# Nanobody mutations at the surface of a bacterial HPt domain

A lone tyrosine, next to the end of the chain, was the only aromatic residue in the site considered here. The target was a bacterial HPt domain-containing protein, and the site combined helical surfaces with a short strand. The binder was a nanobody of 125 residues. All structures and binding outcomes described here were computed, not measured.

Target sequence: MSLEKIIVNIDPDLEELIPGFLENRIKDIEILKNAAGQGDLAALKSVGHSLKGVGGGYGFAKITELGAGIEASAIINDMERINQLISDLTDYLQSIEVKYQ

Starting nanobody: QVQLQESGGGLVQAGGSLRLSCTTSGFTDILAAVSWFRQAPGEEREFVGAINLRSGRTYYADSVKGRFTISRDNAKNTFYLQMNSLKTEDTAVYYCAASSVRYSRLDDPAHYPYWGQGTQVTVSS

The two are predicted to dock like this:
């Protein structure tokens, strides 16, 4: 199934920062997958909290939303929800196309 | 982490052909684009072409369009640059690059955080 494309319009003044910012989110996904596989709720909470704090500043509100969900789910030990949210974050990053206005 | 390695460079006569390979390893399932750039001595890196990994669509710089073709071997996590009808001005170090995120402009090296070390292509007259 061809993935839907989500256009994210970003301030051109931020262009030099965005590739590094987004690749760091890819590293976060690796960390989240490993933490989920180990049942490391503290790491899941910490990374979820960090994602919540960084997503809105660059115009990626979905990252903030997913980070908040991961953090909240880690607090209540809902691993099924955590794994779904990690998958949703991965799908989101694979679905966006970044455009500088 | 994603790692890239080029191979297949060498010396070739003008009018000849050469195929470069870019082998990817690591967390490669998240890659969104792979591109080729080249750099001649004393010049900035120049876009050669790219492949969008979601659509399979390829893009080429005008200077190589019709002569160069990008293809993919998913079984080997390998991308190819087939270079035909080579000219002396094609002489350069060729780099493959990759990004986990798709950008509307594929020709900007700043959008690629992952790079190979380069392979020399020399086209003699």
């Amino acid at each position: 199934m061809s993935l839907e494309k989500i256009i994210v319009n970003i301030d051109p003044d931020l262009e030099e920062l965005i590739p590094g910012f987004l690749e760091n989110r890819i590293k976060d996904i690796e960390i989240l997958k490993n933490a989920a596989g180990q049942g490391d709720l503290a790491a899941l909470k910490s990374v979820g909290h960090s994602l919540k704090g960084v997503g809105g500043g660059y115009g990626f509100a979905k990252i903030t939303e997913l980070g908040a969900g991961i953090e909240a789910s880690a607090i209540i030990n809902d691993m099924e929800r955590i794994n779904q949210l990690i998958s949703d974050l991965t799908d989101y990053l694979q679905s966006i196309e970044v455009k500088y206005q | 982490q994603v790692q890239l390695q080029e191979s297949g460079g060498g010396l070739v006569q003008a009018g000849g052909s050469l195929r470069l390979s870019c082998t990817t390893s690591g967390f490669t399932d998240i890659l969104a684009a792979v591109s080729w750039f080249r750099q001649a001595p004393g010049e900035e890196r120049e876009f050669v072409g790219a492949i969008n990994l979601r659509s399979g669509r390829t893009y080429y710089a005008d200077s190589v369009k019709g002569r160069f073709t990008i293809s993919r071997d998913n079984a080997k996590n390998t991308f190819y640059l087939q270079m035909n009808s080579l000219k002396t001005e094609d002489t350069a170090v060729y780099y493959c690059a990759a990004s986990s995120v798709r950008y509307s402009r594929l020709d900007d090296p700043a959008h690629y955080p992952y790079w190979g070390q380069g392979t020399q292509v020399t086209v003699s007259s």

Residues are numbered sequentially along each chain, without an antibody numbering scheme. Each mutant was made from, and compared with, the baseline, meaning the best design up to that point.

## S100N

The binder's Ser100, in CDR3, hydrogen-bonded to the target's Glu23 through both backbone and side chain, and lay against target Ile26. Given S100N, the mutant was expected to fall far short of the baseline in binding the target.

No reliable bound structure emerged. Asparagine can also form hydrogen bonds, so its extra bulk beside the helix was the likelier problem. Serine stayed.

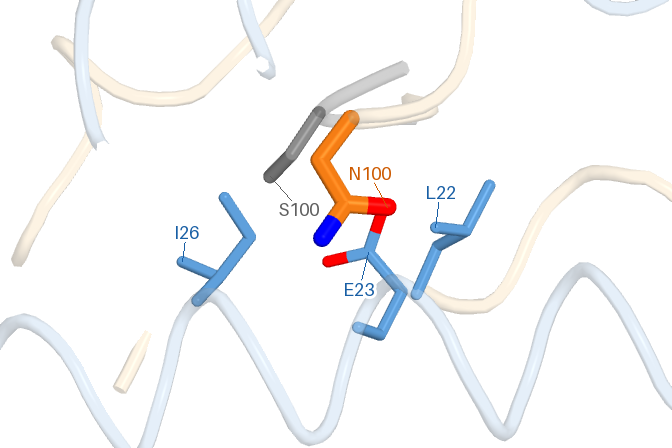
S100N, with the old side chain in gray, the new one in orange, and target Leu22, Glu23 and Ile26 in blue. Each close-up shows one of several predicted models, with close polar atoms joined by dashes; some don't hold up in repeat predictions, and the text doesn't count them.

## D29E/R102S/P113R

In CDR1, Asp29 made a backbone hydrogen bond to target Gln94. In CDR3, Arg102 touched target Lys5, formed a salt bridge with Glu97 and paired backbones with Val98, while the binder's Pro113 rested on target Glu23. With D29E/R102S/P113R, the binder was expected to bind far less tightly.

The mutant could not be placed with confidence and was dropped. Losing the arginine's charge and reach may have mattered, but the three effects could not be separated.

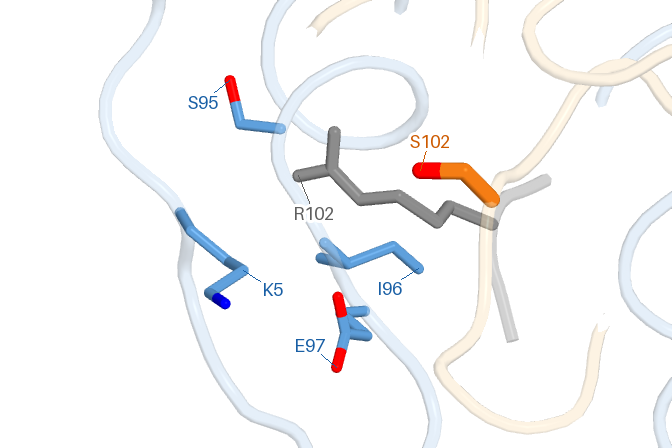
R102S beside target Lys5, Ser95, Ile96 and Glu97.

## F27R/R105Y/D108S

Phe27 of CDR1 lay against target Ile26 and Glu30. Two CDR3 residues faced target Glu15: Arg105 formed a salt bridge with it, and Asp108 brought a like charge close. With F27R/R105Y/D108S, predicted binding weakened sharply.

The model gave no dependable complex. Any relief from removing the aspartate's charge was presumably outweighed by the loss of aromatic packing, the salt bridge, or both. None of the mutations was kept.

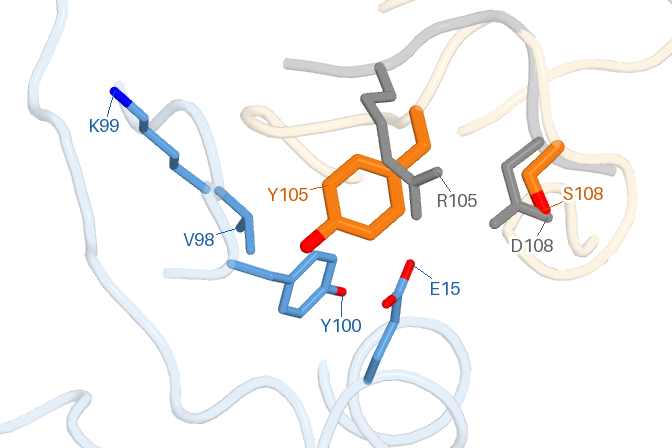
R105Y/D108S with target Glu15, Val98, Lys99 and Tyr100.

## R102E

Here the binder was altered only by R102E, which reversed the charge of the residue paired with Glu97 on the target's strand. Its predicted grip was thereby greatly loosened.

The new contacts could not be established. A glutamate would probably repel target Glu97, which could also unsettle the adjacent backbone bond to Val98. Arginine remained.

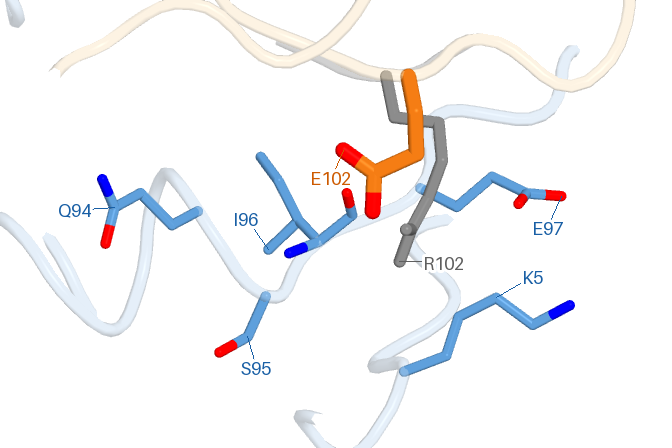
R102E near target Lys5, Gln94 and Glu97.

## I30M

Ile30 of CDR1 touched only the target's Ile26. The predicted effect of I30M on affinity was beneficial, and this mutant became the baseline.

Met30 kept that contact and also reached target Ile29, Thr90 and Gln94. Elsewhere, binder Val101 gained contact with target Ile26, while binder Arg54 lost contact with target Leu3. Methionine is longer than isoleucine and unbranched, which probably let it extend between the target's helices.

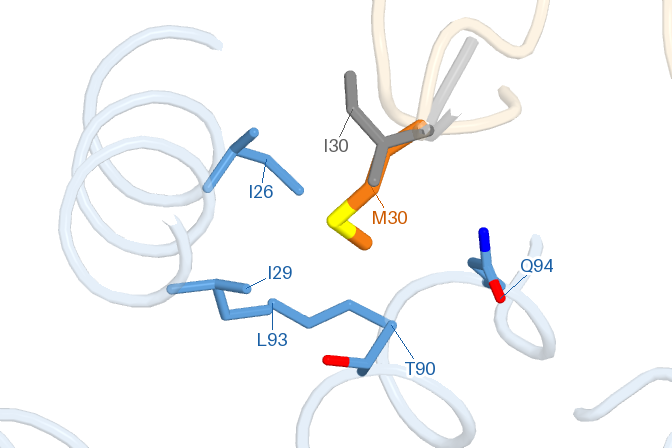
I30M among target Ile26, Ile29, Thr90, Leu93 and Gln94.

## S104K

Ser104 of CDR3 shared a backbone hydrogen bond with target Val98 and leaned on Lys99. Given S104K, the mutant was expected to fall short of the baseline in binding.

Lys104 preserved both contacts, but binder Val101 lost its packing against target Ile26, as did binder Tyr103 against target Tyr100. A long, positive side chain beside the target's Lys99 may have shifted the loop. The mutation was discarded.

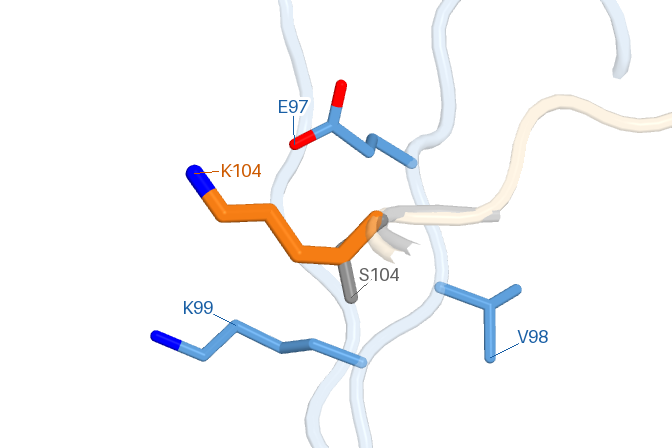
S104K alongside target Glu97, Val98 and Lys99.

## R54W/Y103W/S104M

Arg54 of CDR2 now touched target Gln94. Tyr103 of CDR3 nestled among target Pro19, Val98 and Tyr100, and its neighbour Ser104 ran along the target's strand. With R54W/Y103W/S104M, the binder was expected to bind much less tightly.

No trustworthy arrangement was found, and the baseline stood. Tryptophan may have been too large for the space that Tyr103 filled, although either of the other mutations could have contributed.

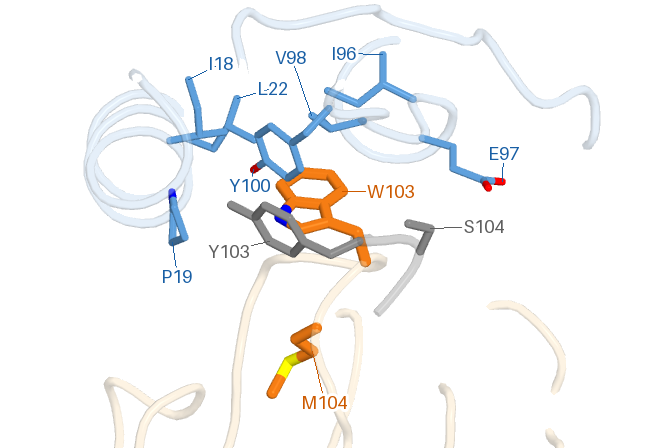
Y103W/S104M with target Pro19, Leu22, Glu97, Val98 and Tyr100.

## N52D/L53V/A110L

Asn52 and Leu53 of CDR2 had no consistent contact with the target, and Ala110 of CDR3 only grazed target Pro19. With N52D/L53V/A110L, predicted binding improved, and all three mutations were carried forward.

Leu110 packed against target Glu15 and Glu16, while the two CDR2 positions still made no lasting contact. Target Gln94 lost its packing with binder Arg54 and a hydrogen bond between its backbone and binder Arg102. Leucine can cover the nonpolar stems of glutamates, a plausible source of the gain, but A110L was never tested alone.

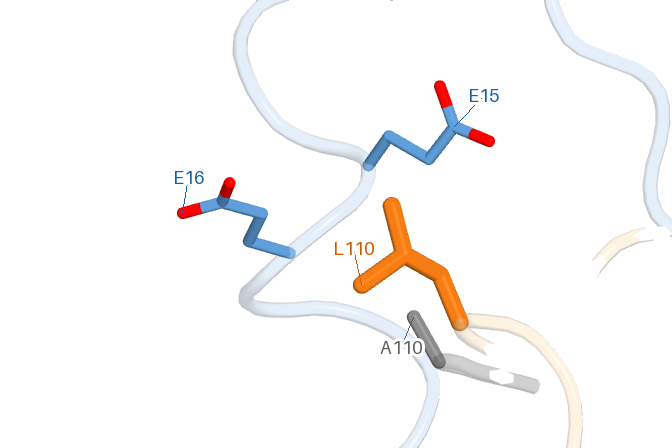
A110L next to target Glu15 and Glu16.

## S100R

The binder was next altered by S100R, at the serine that hydrogen-bonded to target Glu23 and touched Ile26. Its modelled grip became far looser.

The mutant had no convincing bound position and was set aside. Arginine might seem a natural partner for a glutamate, but this position probably lacked room for it, as the asparagine mutant had also suggested.

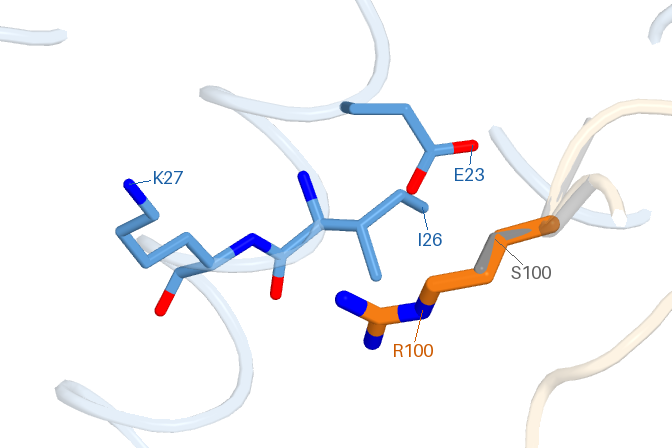
S100R with target Glu23, Ile26 and Lys27.

## M30T

The binder's Met30 spanned target Ile26, Ile29, Thr90 and Gln94. The computed effect of M30T on affinity was strongly detrimental.

Thr30 merely brushed target Ile26 and Gln94. Like isoleucine, threonine branches close to the backbone, and it is shorter and more polar still. This supported the inference that the position needed nonpolar reach, and methionine was retained.

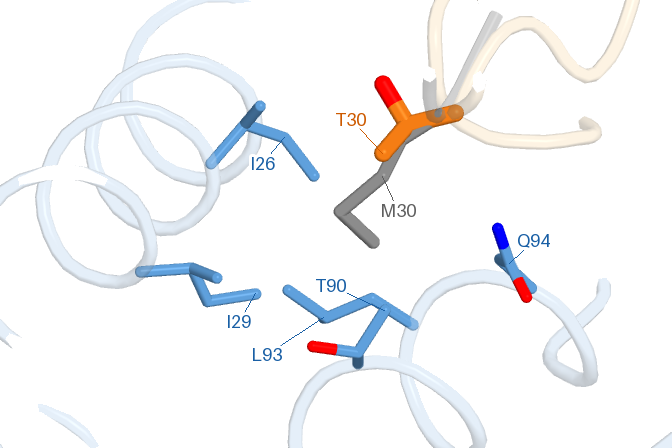
M30T among target Ile26, Ile29, Thr90 and Gln94.

## S100Y/Y103V/P113Y

The binder's Ser100 and Pro113 both met target Glu23, while its Tyr103 lay against target Pro19, Val98 and Tyr100. Given S100Y/Y103V/P113Y, the mutant was expected to trail the baseline in binding by a wide margin.

Its placement was too uncertain to reveal contacts. Two new rings may have crowded the helix while valine left the tyrosine's space underfilled, but no single mutation could be blamed. The baseline was unchanged.

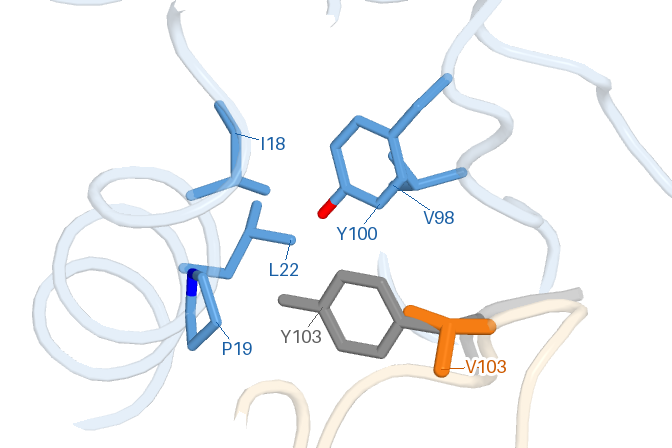
Y103V with target Ile18, Pro19, Leu22, Val98 and Tyr100.

## D108R

Asp108 of CDR3 still sat near the similarly charged Glu15 of the target. With D108R, the binder was expected to bind more tightly.

Arg108 formed a salt bridge with that glutamate, so the likely explanation was that a repulsion had become an attraction. This mutant took over as the baseline.

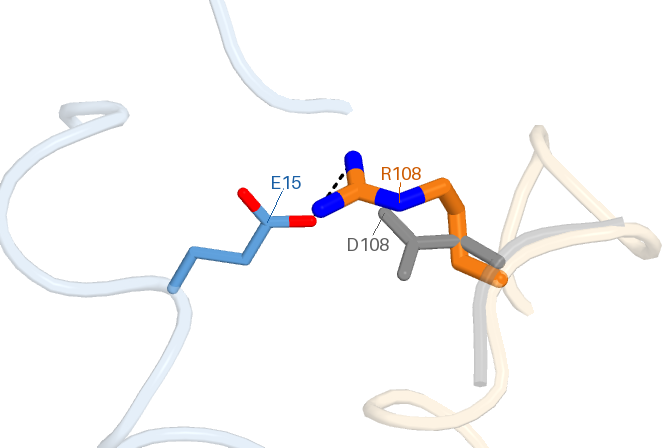
D108R and target Glu15.

## R108S

The binder's Arg108, now paired with target Glu15, was exchanged for serine. With R108S, predicted binding weakened greatly.

Ser108 made no persistent contact with the target. A small neutral residue avoided repulsion yet could not replace arginine, which suggested that the salt bridge had value of its own. Arginine was kept.

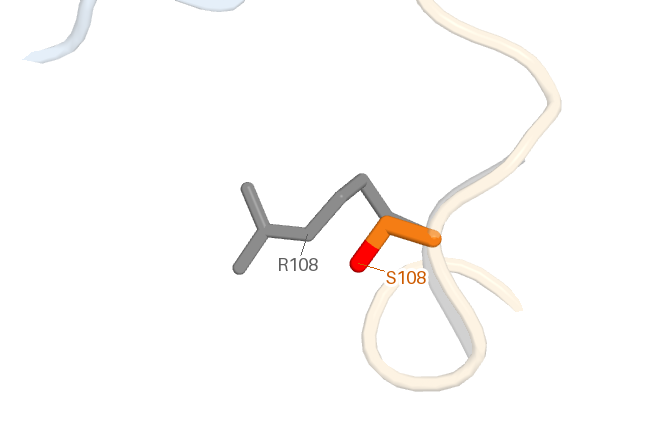
Close-up of R108S in the binder.

## S100H/Y103F/S104M

In this baseline, binder Ser100 touched target Ile26 but no longer bonded to Glu23. Binder Tyr103 met target Pro19, Val98 and Tyr100, and binder Ser104 lay against target Glu97 and Lys99 while pairing backbones with Val98. The binder was altered by S100H/Y103F/S104M. Its predicted grip was thereby loosened a great deal.

Phe103 and Met104 preserved their predecessors' contacts, and His100 even added a hydrogen bond to target Glu23. The contacts therefore did not explain the loss, though it matched the other mutants that enlarged Ser100. The set was not adopted.

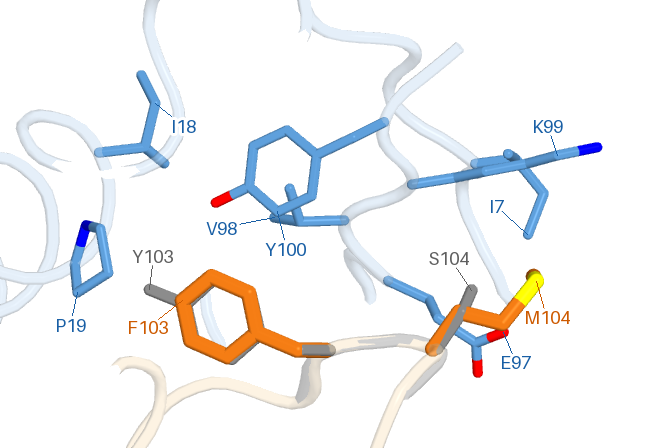
Y103F/S104M with target Pro19, Glu97, Val98, Lys99 and Tyr100.

## F27Y

Phe27 of CDR1 rested on target Ile26 and Glu30. No appreciable effect on affinity was expected from F27Y.

Tyr27 touched the same residues, so the ring apparently did the packing and the hydroxyl added little. Phenylalanine stayed.

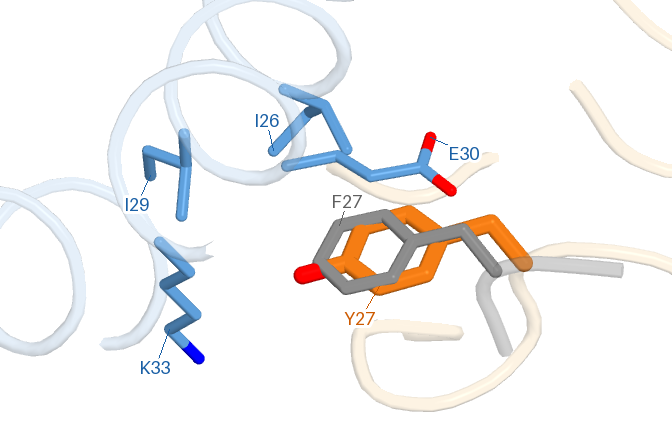
F27Y beside target Ile26, Ile29, Glu30 and Lys33.

## L110I

Leu110 of CDR3 lay across target Glu15 and Glu16. Given L110I, the mutant was expected to roughly equal the baseline in binding the target.

Ile110 kept both contacts, suggesting that this surface accepted either branching pattern in a nonpolar side chain of this size. Leucine remained.

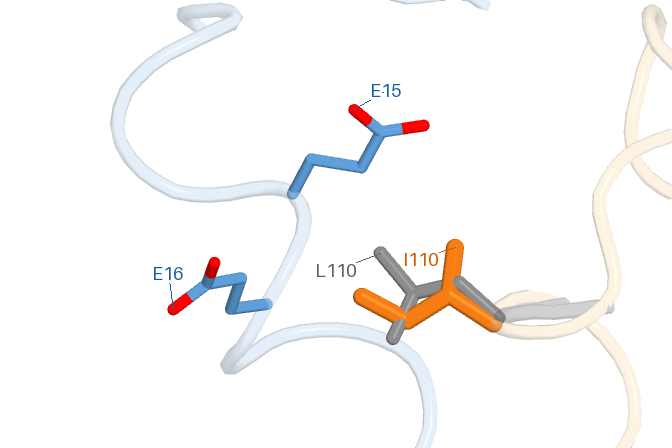
L110I next to target Glu15 and Glu16.

## The design carrying I30M/N52D/L53V/D108R/A110L

The best design of the series combined these five mutations. Its predicted binding was far better than that of the starting nanobody, and its interface was modelled with confidence.

Final nanobody: QVQLQESGGGLVQAGGSLRLSCTTSGFTDMLAAVSWFRQAPGEEREFVGAIDVRSGRTYYADSVKGRFTISRDNAKNTFYLQMNSLKTEDTAVYYCAASSVRYSRLDRPLHYPYWGQGTQVTVSS

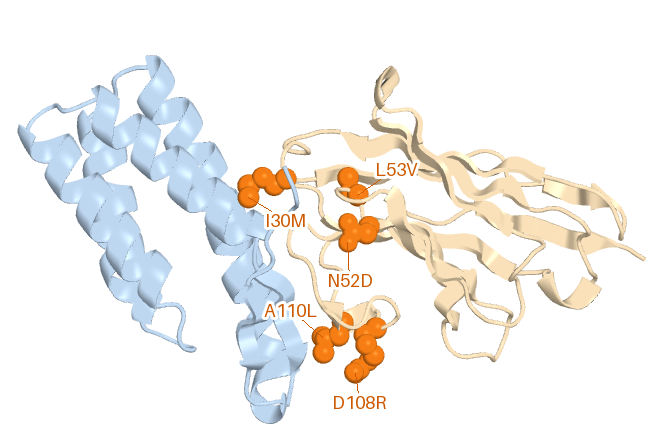
The whole final complex, with the target in pale blue, the binder in pale orange and the side chains that differ from the start as orange spheres.

## What this target wants from a binder

The predictions favored an interface carried mainly by CDR3. Binder Arg102 and Ser104 paired their backbones with target Val98, and between them Tyr103 packed against target Pro19, Val98 and Tyr100. Binder Val101 covered the target's nonpolar Leu22, Ile26 and Ile96. The binder's His111 and Tyr114 hydrogen-bonded to target Glu15 and Glu23, respectively, although neither they nor Val101 were varied.

Around this core, the predictions favored a long, flexible, nonpolar side chain at binder position 30 and a positive one at 108, facing target Glu15. Phenylalanine and tyrosine served about equally at 27, as did leucine and isoleucine at 110.

They argued against enlarging binder Ser100, placing an acid at 102 or a lysine at 104, and using short polar residues at 30 or 108. Keeping binder Tyr103 and Pro113 was the cautious choice, since their replacements appeared only alongside other mutations, always with much weaker predicted binding.